The target was a head-tail joining protein from Pseudomonadota, possibly a single domain of it.

Target sequence: MTVFDAALLTLFADPNLAEDALWRPGGMGAGQAIRVIRVQPQPVVDIGGAKLVQDGTVFDVPAAVAPAIAERDTIEANGQLYRVQAPPMPTMDGRVYRLDVVAI

Starting minibinder, 67 residues: NNRFSPEWKKIVLKLLKRVVREIRKELEKSPDDEKDEIIAGLRKILRYALERIFPGEDVEDLIAELL

All structures and binding outcomes here were predicted from computed models of the complex, and none was measured.

## Trial 1: I11H and Y48V

Binder I11, in helix 1, grazed target N16. Binder Y48, in helix 2, lay against target L8, L11, F12, D60 and M92 and hydrogen-bonded to D60. The variant was predicted to perform far worse than the parent sequence, here the starting design, and was dropped.

It could not be placed reliably on the target, so its contacts were unknown. Valine lacks tyrosine's reach and hydroxyl, a plausible cause, though I11H may have contributed.

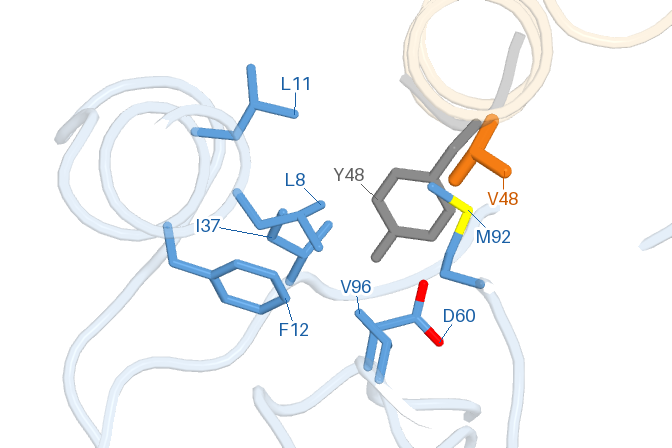
Y48V among target L8, L11, F12, D60 and M92, with the old side chain gray, the new one orange and target residues blue. Only one of the repeated predictions is pictured each time, with dashes for its possible hydrogen bonds; some don't hold up in repeat predictions, and the text doesn't count them.

## Trial 2: L15R and R52H

Binder L15, in helix 1, touched target L11 and D14. Binder R52, in helix 2, met target I37 and formed a salt bridge with D60. Carrying both edits, the binder was expected to attach less firmly, and the parent sequence stayed.

R15 paired with target D14 but left L11. H52 touched target I37 and V39 and made a backbone hydrogen bond to Q40, but lost D60. The new polar links apparently did not repay those losses.

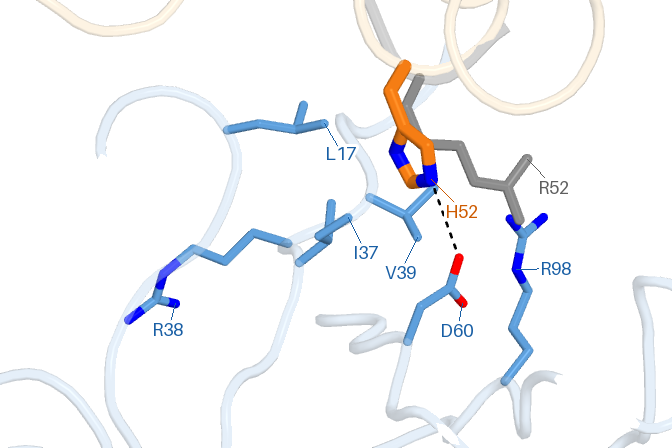
R52H beside target I37, V39 and D60.

## Trial 3: L15A and E26G

In helix 1, binder L15 rested on target L11 and D14, and binder E26 on target V3. The modelled variant associated far less readily than the parent sequence and was discarded.

A15 only brushed target D14, G26 held no lasting contact, and binder Y48 lost target L8 and F12. Shortening both side chains probably loosened the packing, and glycine may also have destabilized the helix.

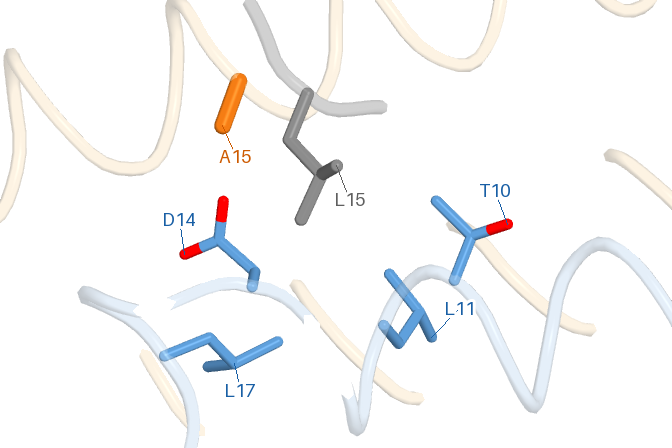
L15A near target T10, L11, D14 and L17.

## Trial 4: R3G and K44H

Binder R3, in the N-terminal loop, touched target Q40. Binder K44, in helix 2, lay on target M92 and paired with the charge of D93. The variant was predicted to be about as good a binder as the parent sequence, which was retained.

G3 made no stable contact, while H44 kept target M92 and hydrogen-bonded to D93. A hydrogen bond seemed able to stand in for the salt bridge.

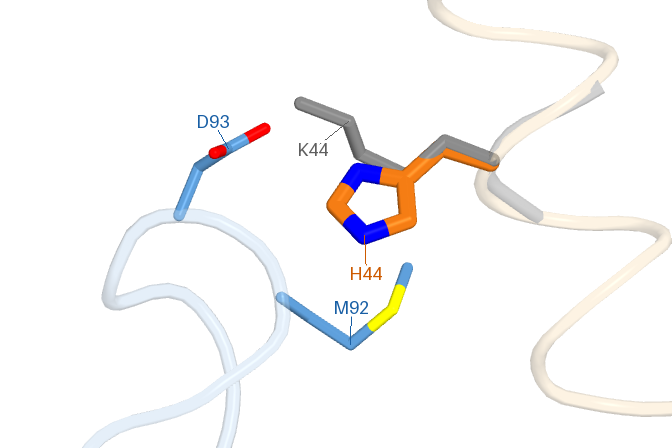
K44H beside target M92 and D93.

## Trial 5: R3Q and L16F

Binder R3 touched target Q40 from the loop, and binder L16, in helix 1, skimmed target L11. In short, the prediction was much worse binding, and neither edit was kept.

Q3 had no steady partner, and F16 settled against target L11. The contacts did not explain the drop. Losing R3 had been tolerated in trial 4, which cast some suspicion on the bulky phenylalanine.

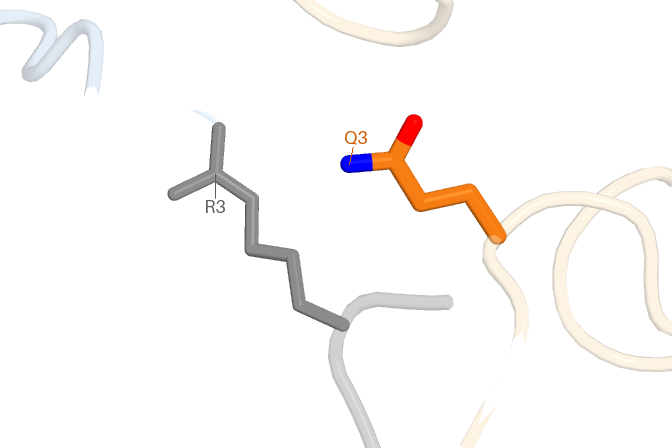
R3Q, with the old binder laid onto the new pose and no target residue close enough to draw.

## Trial 6: E26P and R52Y

Binder E26 touched target V3, while binder R52 contacted target I37 and paired with D60. In this binder, the edits reduced predicted binding and were set aside.

P26 still touched target V3. Y52 spread over target L17, I37, R38 and V39 and hydrogen-bonded to the R38 backbone. However, the salt bridge disappeared, binder Y48 lost target L8 and F12, and binder K44 lost target M92. These losses, or proline straining helix 1, may have outweighed the gains.

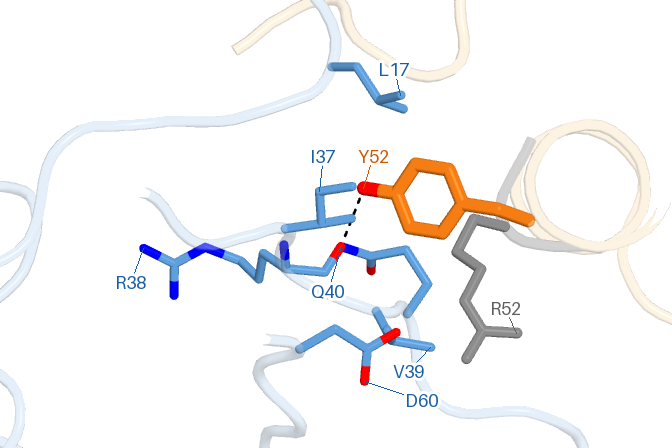
R52Y among target L17, I37, R38, V39 and D60.

## Trial 7: V12H and V19W

Both binder valines sat in helix 1, V12 lightly touching target N16, and V19 target A7, T10 and L11. In the models, the variant performed far worse than the parent sequence, which stood.

H12 met target N16 and hydrogen-bonded to D14, and W19 pressed on target A7, T10 and L11. Between them, binder L15 lost target L11 and D14, suggesting that its larger neighbours had crowded it out.

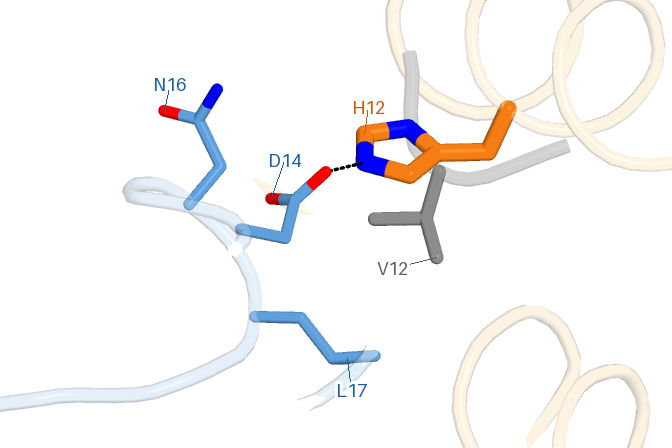
V12H near target D14, N16 and L17.

## Trial 8: V19F and I45L

Binder V19 grazed target A7, T10 and L11, and binder I45, in helix 2, sat against target F4, A7 and L8. With these edits, the binder was predicted to attach less firmly, so neither was adopted.

F19 leaned fully on the residues valine had grazed, while L45 kept only target L8. Binder L15 again lost its contacts, as with W19, so an aromatic ring at position 19 probably displaced useful packing.

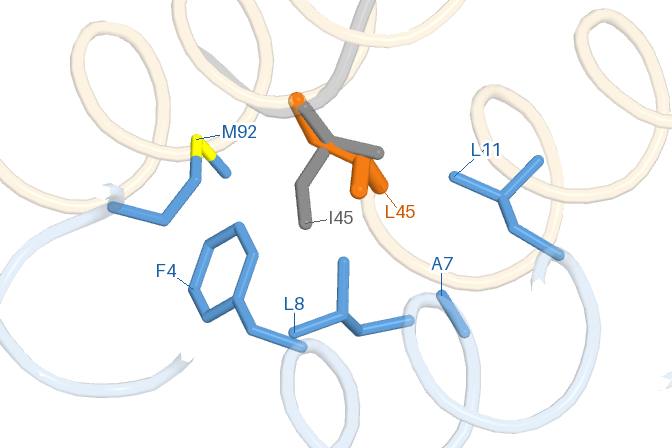
I45L among target F4, A7, L8, L11 and M92.

## Trial 9: F4Q and L15Y

Binder F4, in the loop, touched target Q40, and binder L15 touched target L11 and D14. The variant was computed to associate far less readily than the parent sequence and was dropped.

Q4 found no lasting partner. Y15 met target T10 and D14 but missed target L11, which binder Y48 also lost. Uncovering that hydrophobic residue was a likely cost, though the loop edit could have shared the blame.

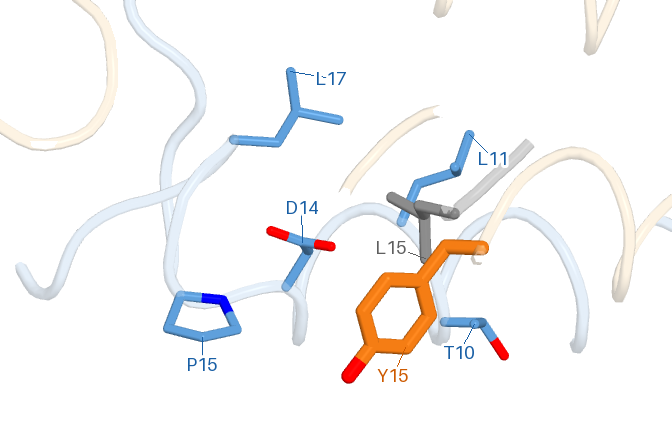
L15Y near target T10, L11 and D14.

## Trial 10: I11L and E22M

In helix 1, binder I11 brushed target N16, and binder E22 had no steady contact. The variant was predicted to be a better binder and became the parent sequence.

Binder L11 sat more fully against target N16, and M22 reached target V3, A6, A7 and T10, although binder Y48 lost target F12. Replacing a charge with a flexible hydrophobic chain plausibly suited this largely nonpolar helix face, but neither edit was tested alone.

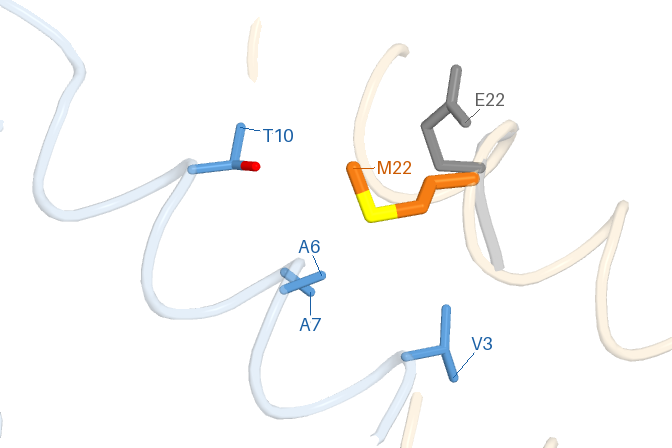
E22M beside target V3, A6, A7 and T10.

## Trial 11: V12F and Y48Q

Binder V12 skimmed target N16, while binder Y48 contacted target L8, L11 and M92 and hydrogen-bonded to D60. The prediction, in brief, was far worse binding, and the parent sequence stayed.

The model gave no dependable placement, as with Y48V. Glutamine can form hydrogen bonds, so the missing aromatic ring was a reasonable suspect, although both trials carried a second edit.

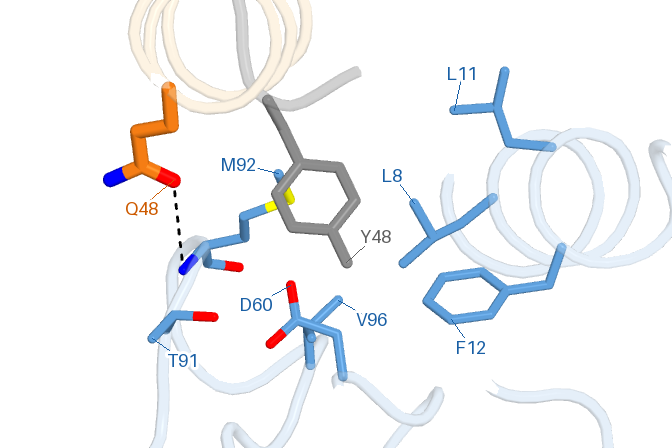
Y48Q among target L8, L11, F12, D60 and M92.

## Trial 12: L15S and G41A

Binder L15 now touched target L11, D14 and L17, and binder G41, in helix 2, just reached target F4. In this binder, the edits lowered predicted binding and were not kept.

S15 hydrogen-bonded to target D14 but gave up both leucines. A41 met target F4, while binder I23 lost it. As with L15R, a polar link to target D14 seemed a poor trade for hydrophobic packing.

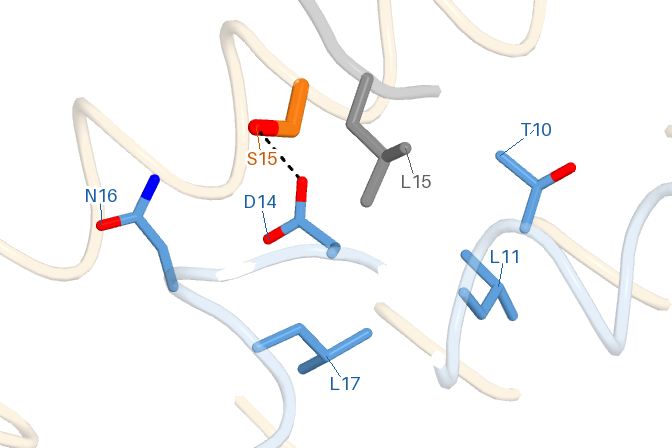
L15S near target L11, D14 and L17.

## Trial 13: E26K and I45L

Binder E26 lay on target V3, and binder I45 now lay on target F4. The variant was predicted to perform on par with the parent sequence, which was retained.

K26 kept target V3 despite the reversed charge, suggesting that charge mattered little there. L45 shifted to target M92. Its tolerance here pointed toward V19F as the trouble in trial 8, though the parent sequence had since changed.

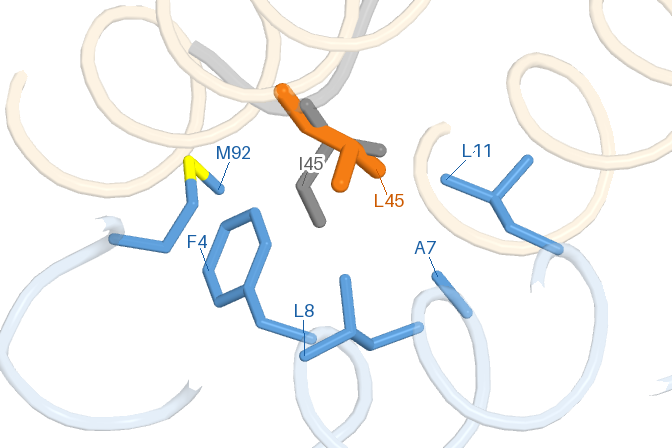
I45L beside target F4, L8, L11 and M92.

## Trial 14: W8T and I45T

Binder W8, in helix 1, rested on target N16 and hydrogen-bonded to its backbone. Binder I45 touched target F4. Carrying both threonines, the binder was expected to attach more firmly, and it became the parent sequence.

T8 kept target N16 without the hydrogen bond, and T45 only grazed target F4, A7, L11 and M92. These lighter contacts did not explain the gain. Smaller side chains may have let the helices seat more comfortably.

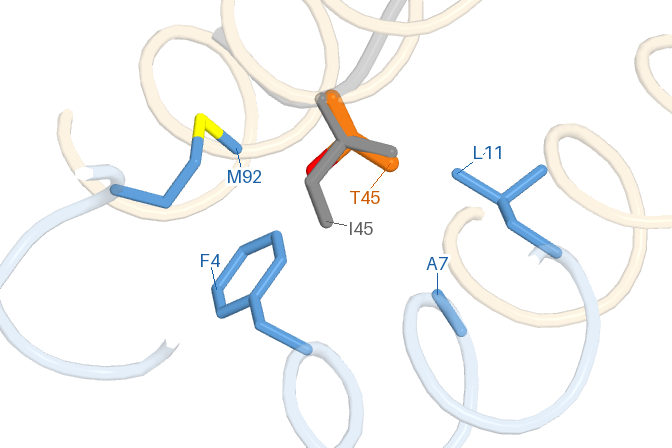
I45T near target F4, A7, L11 and M92.

## Trial 15: T45F and Y48K

In helix 2, binder T45 skimmed target F4, A7, L11 and M92. Binder Y48 lay against target L8, L11, I37 and M92 and hydrogen-bonded to D60. The modelled variant associated far less readily than the parent sequence and was discarded.

F45 pressed on target F4, L8, L11 and M92, but K48 kept only target M92 and formed no salt bridge with D60. A ring at position 45 apparently could not replace the tyrosine.

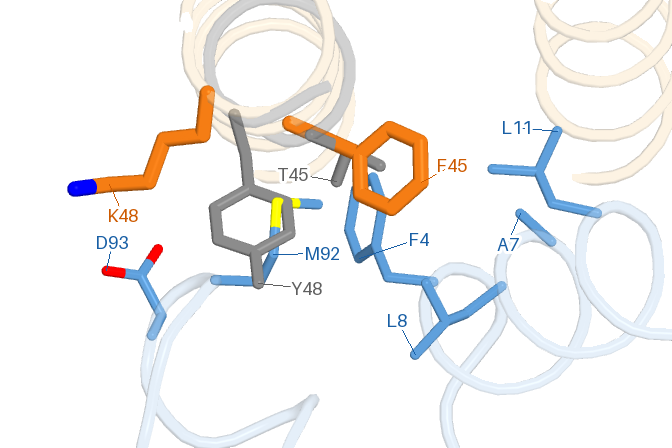
Y48K and T45F near target F4, L8, L11 and M92, with the old binder laid onto the new pose.

## Trial 16: V12L and R52I

Binder V12 now touched target L17. Binder R52 lay on target I37 and V39, no longer paired with D60. The variant was a better predicted binder and became the parent sequence.

L12 reached both target N16 and L17, while I52 kept target I37 and V39. Leucine's extra length may have helped, and isoleucine plausibly suited a nonpolar patch where arginine had no salt bridge left to lose. The two contributions could not be separated.

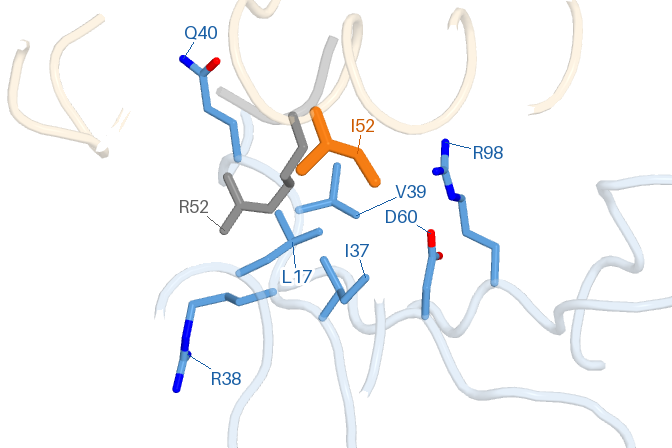
R52I among target L17, I37, V39 and D60.

## Trial 17: L12M and I38V

Binder L12 contacted target N16 and L17, and binder I38, in helix 2, brushed target F4. The short version was no real change in predicted binding, so the parent sequence stayed.

M12 and V38 preserved those contacts, and binder I52 added target L17. Both positions seemed to accept a similar hydrophobic side chain.

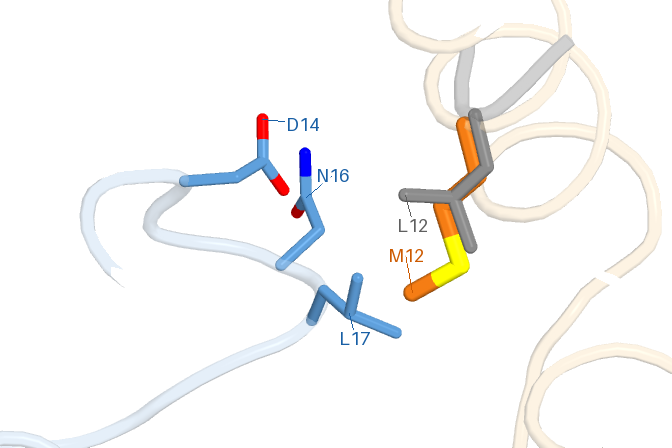
L12M beside target D14, N16 and L17.

## Trial 18: N1Y and L15M

Binder N1, at the start of the loop, hydrogen-bonded to target Q40, and binder L15 touched target L11 and D14. In this binder, the edits left predicted binding about the same and were not carried forward.

Y1 leaned on target Q40, and M15 covered target T10, L11 and D14. Unlike arginine, alanine, tyrosine and serine at position 15, methionine preserved the contact with target L11, probably explaining why it was tolerated.

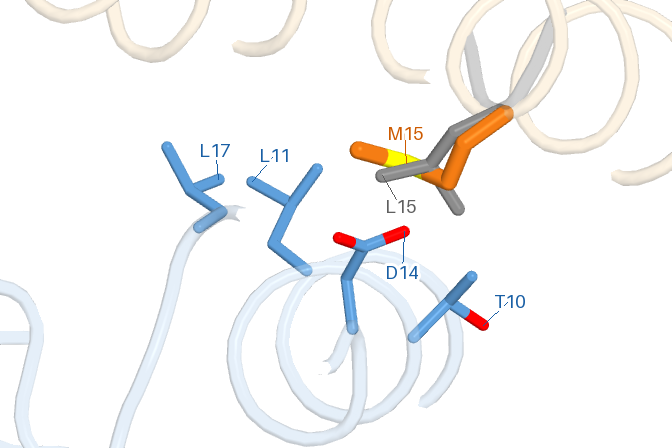
L15M near target T10, L11, D14 and L17.

## Trial 19: T45V and I52N

Binder T45 grazed target F4, A7, L11 and M92, and binder I52 sat on target I37 and V39. The variant was computed to perform on par with the parent sequence, which stood.

V45 made the same light contacts, so threonine's hydroxyl looked dispensable. N52 exchanged hydrophobic packing for hydrogen bonds with target Q40, which binder N2 and R3 also engaged. These polar links may have offset the lost packing.

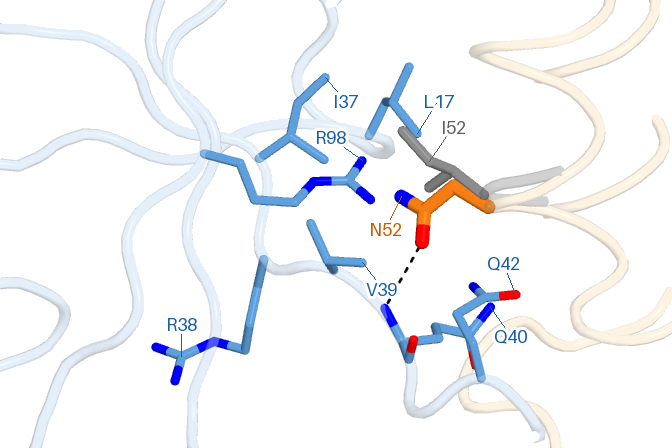
I52N beside target I37, V39 and Q40.

## The final design and what the target favored

The best design came from trial 16 and carried W8T, I11L, V12L, E22M, I45T and R52I. It was predicted to bind far better than the start, and its interface was modelled with confidence.

Final sequence: NNRFSPETKKLLLKLLKRVVRMIRKELEKSPDDEKDEIIAGLRKTLRYALEIIFPGEDVEDLIAELL

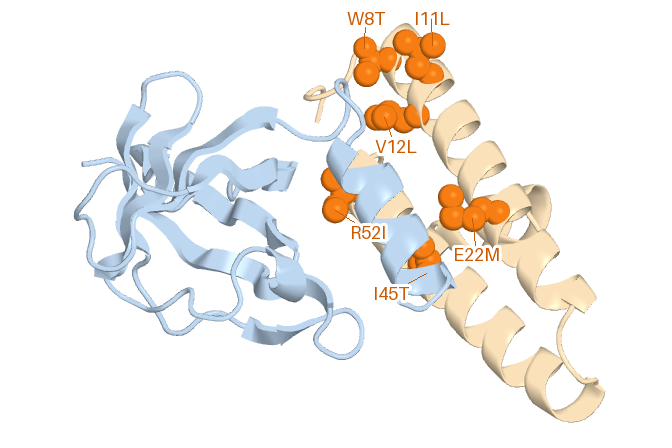
The whole final complex, with the target pale blue, the binder pale orange and side chains that differ from the start as orange spheres.

The predictions favored a tyrosine at binder position 48, lying against target L8, L11 and M92 and hydrogen-bonding to D60, together with leucine or methionine at position 15 to cover target L11. Along helix 1, they favored binder M22 and I23 over the nonpolar face around target V3 and A7, and leucine or methionine at position 12 against target N16 and L17. Modest side chains did well at position 8 (threonine) and position 45 (threonine or valine).

Other sites allowed more choice. Binder position 52 accepted isoleucine on target I37 and V39, or asparagine bonded to target Q40. Position 44 took lysine or histidine beside target M92 and D93, and position 26 took glutamate or lysine against target V3.

The predictions disfavored replacing binder Y48, placing small, charged or aromatic residues at position 15, adding aromatic bulk at 16 or 19, and putting glycine or proline at 26. Because edits always came in pairs, these preferences were inferences. Overall, the models favored extending hydrophobic coverage while leaving the packing around target L11 intact.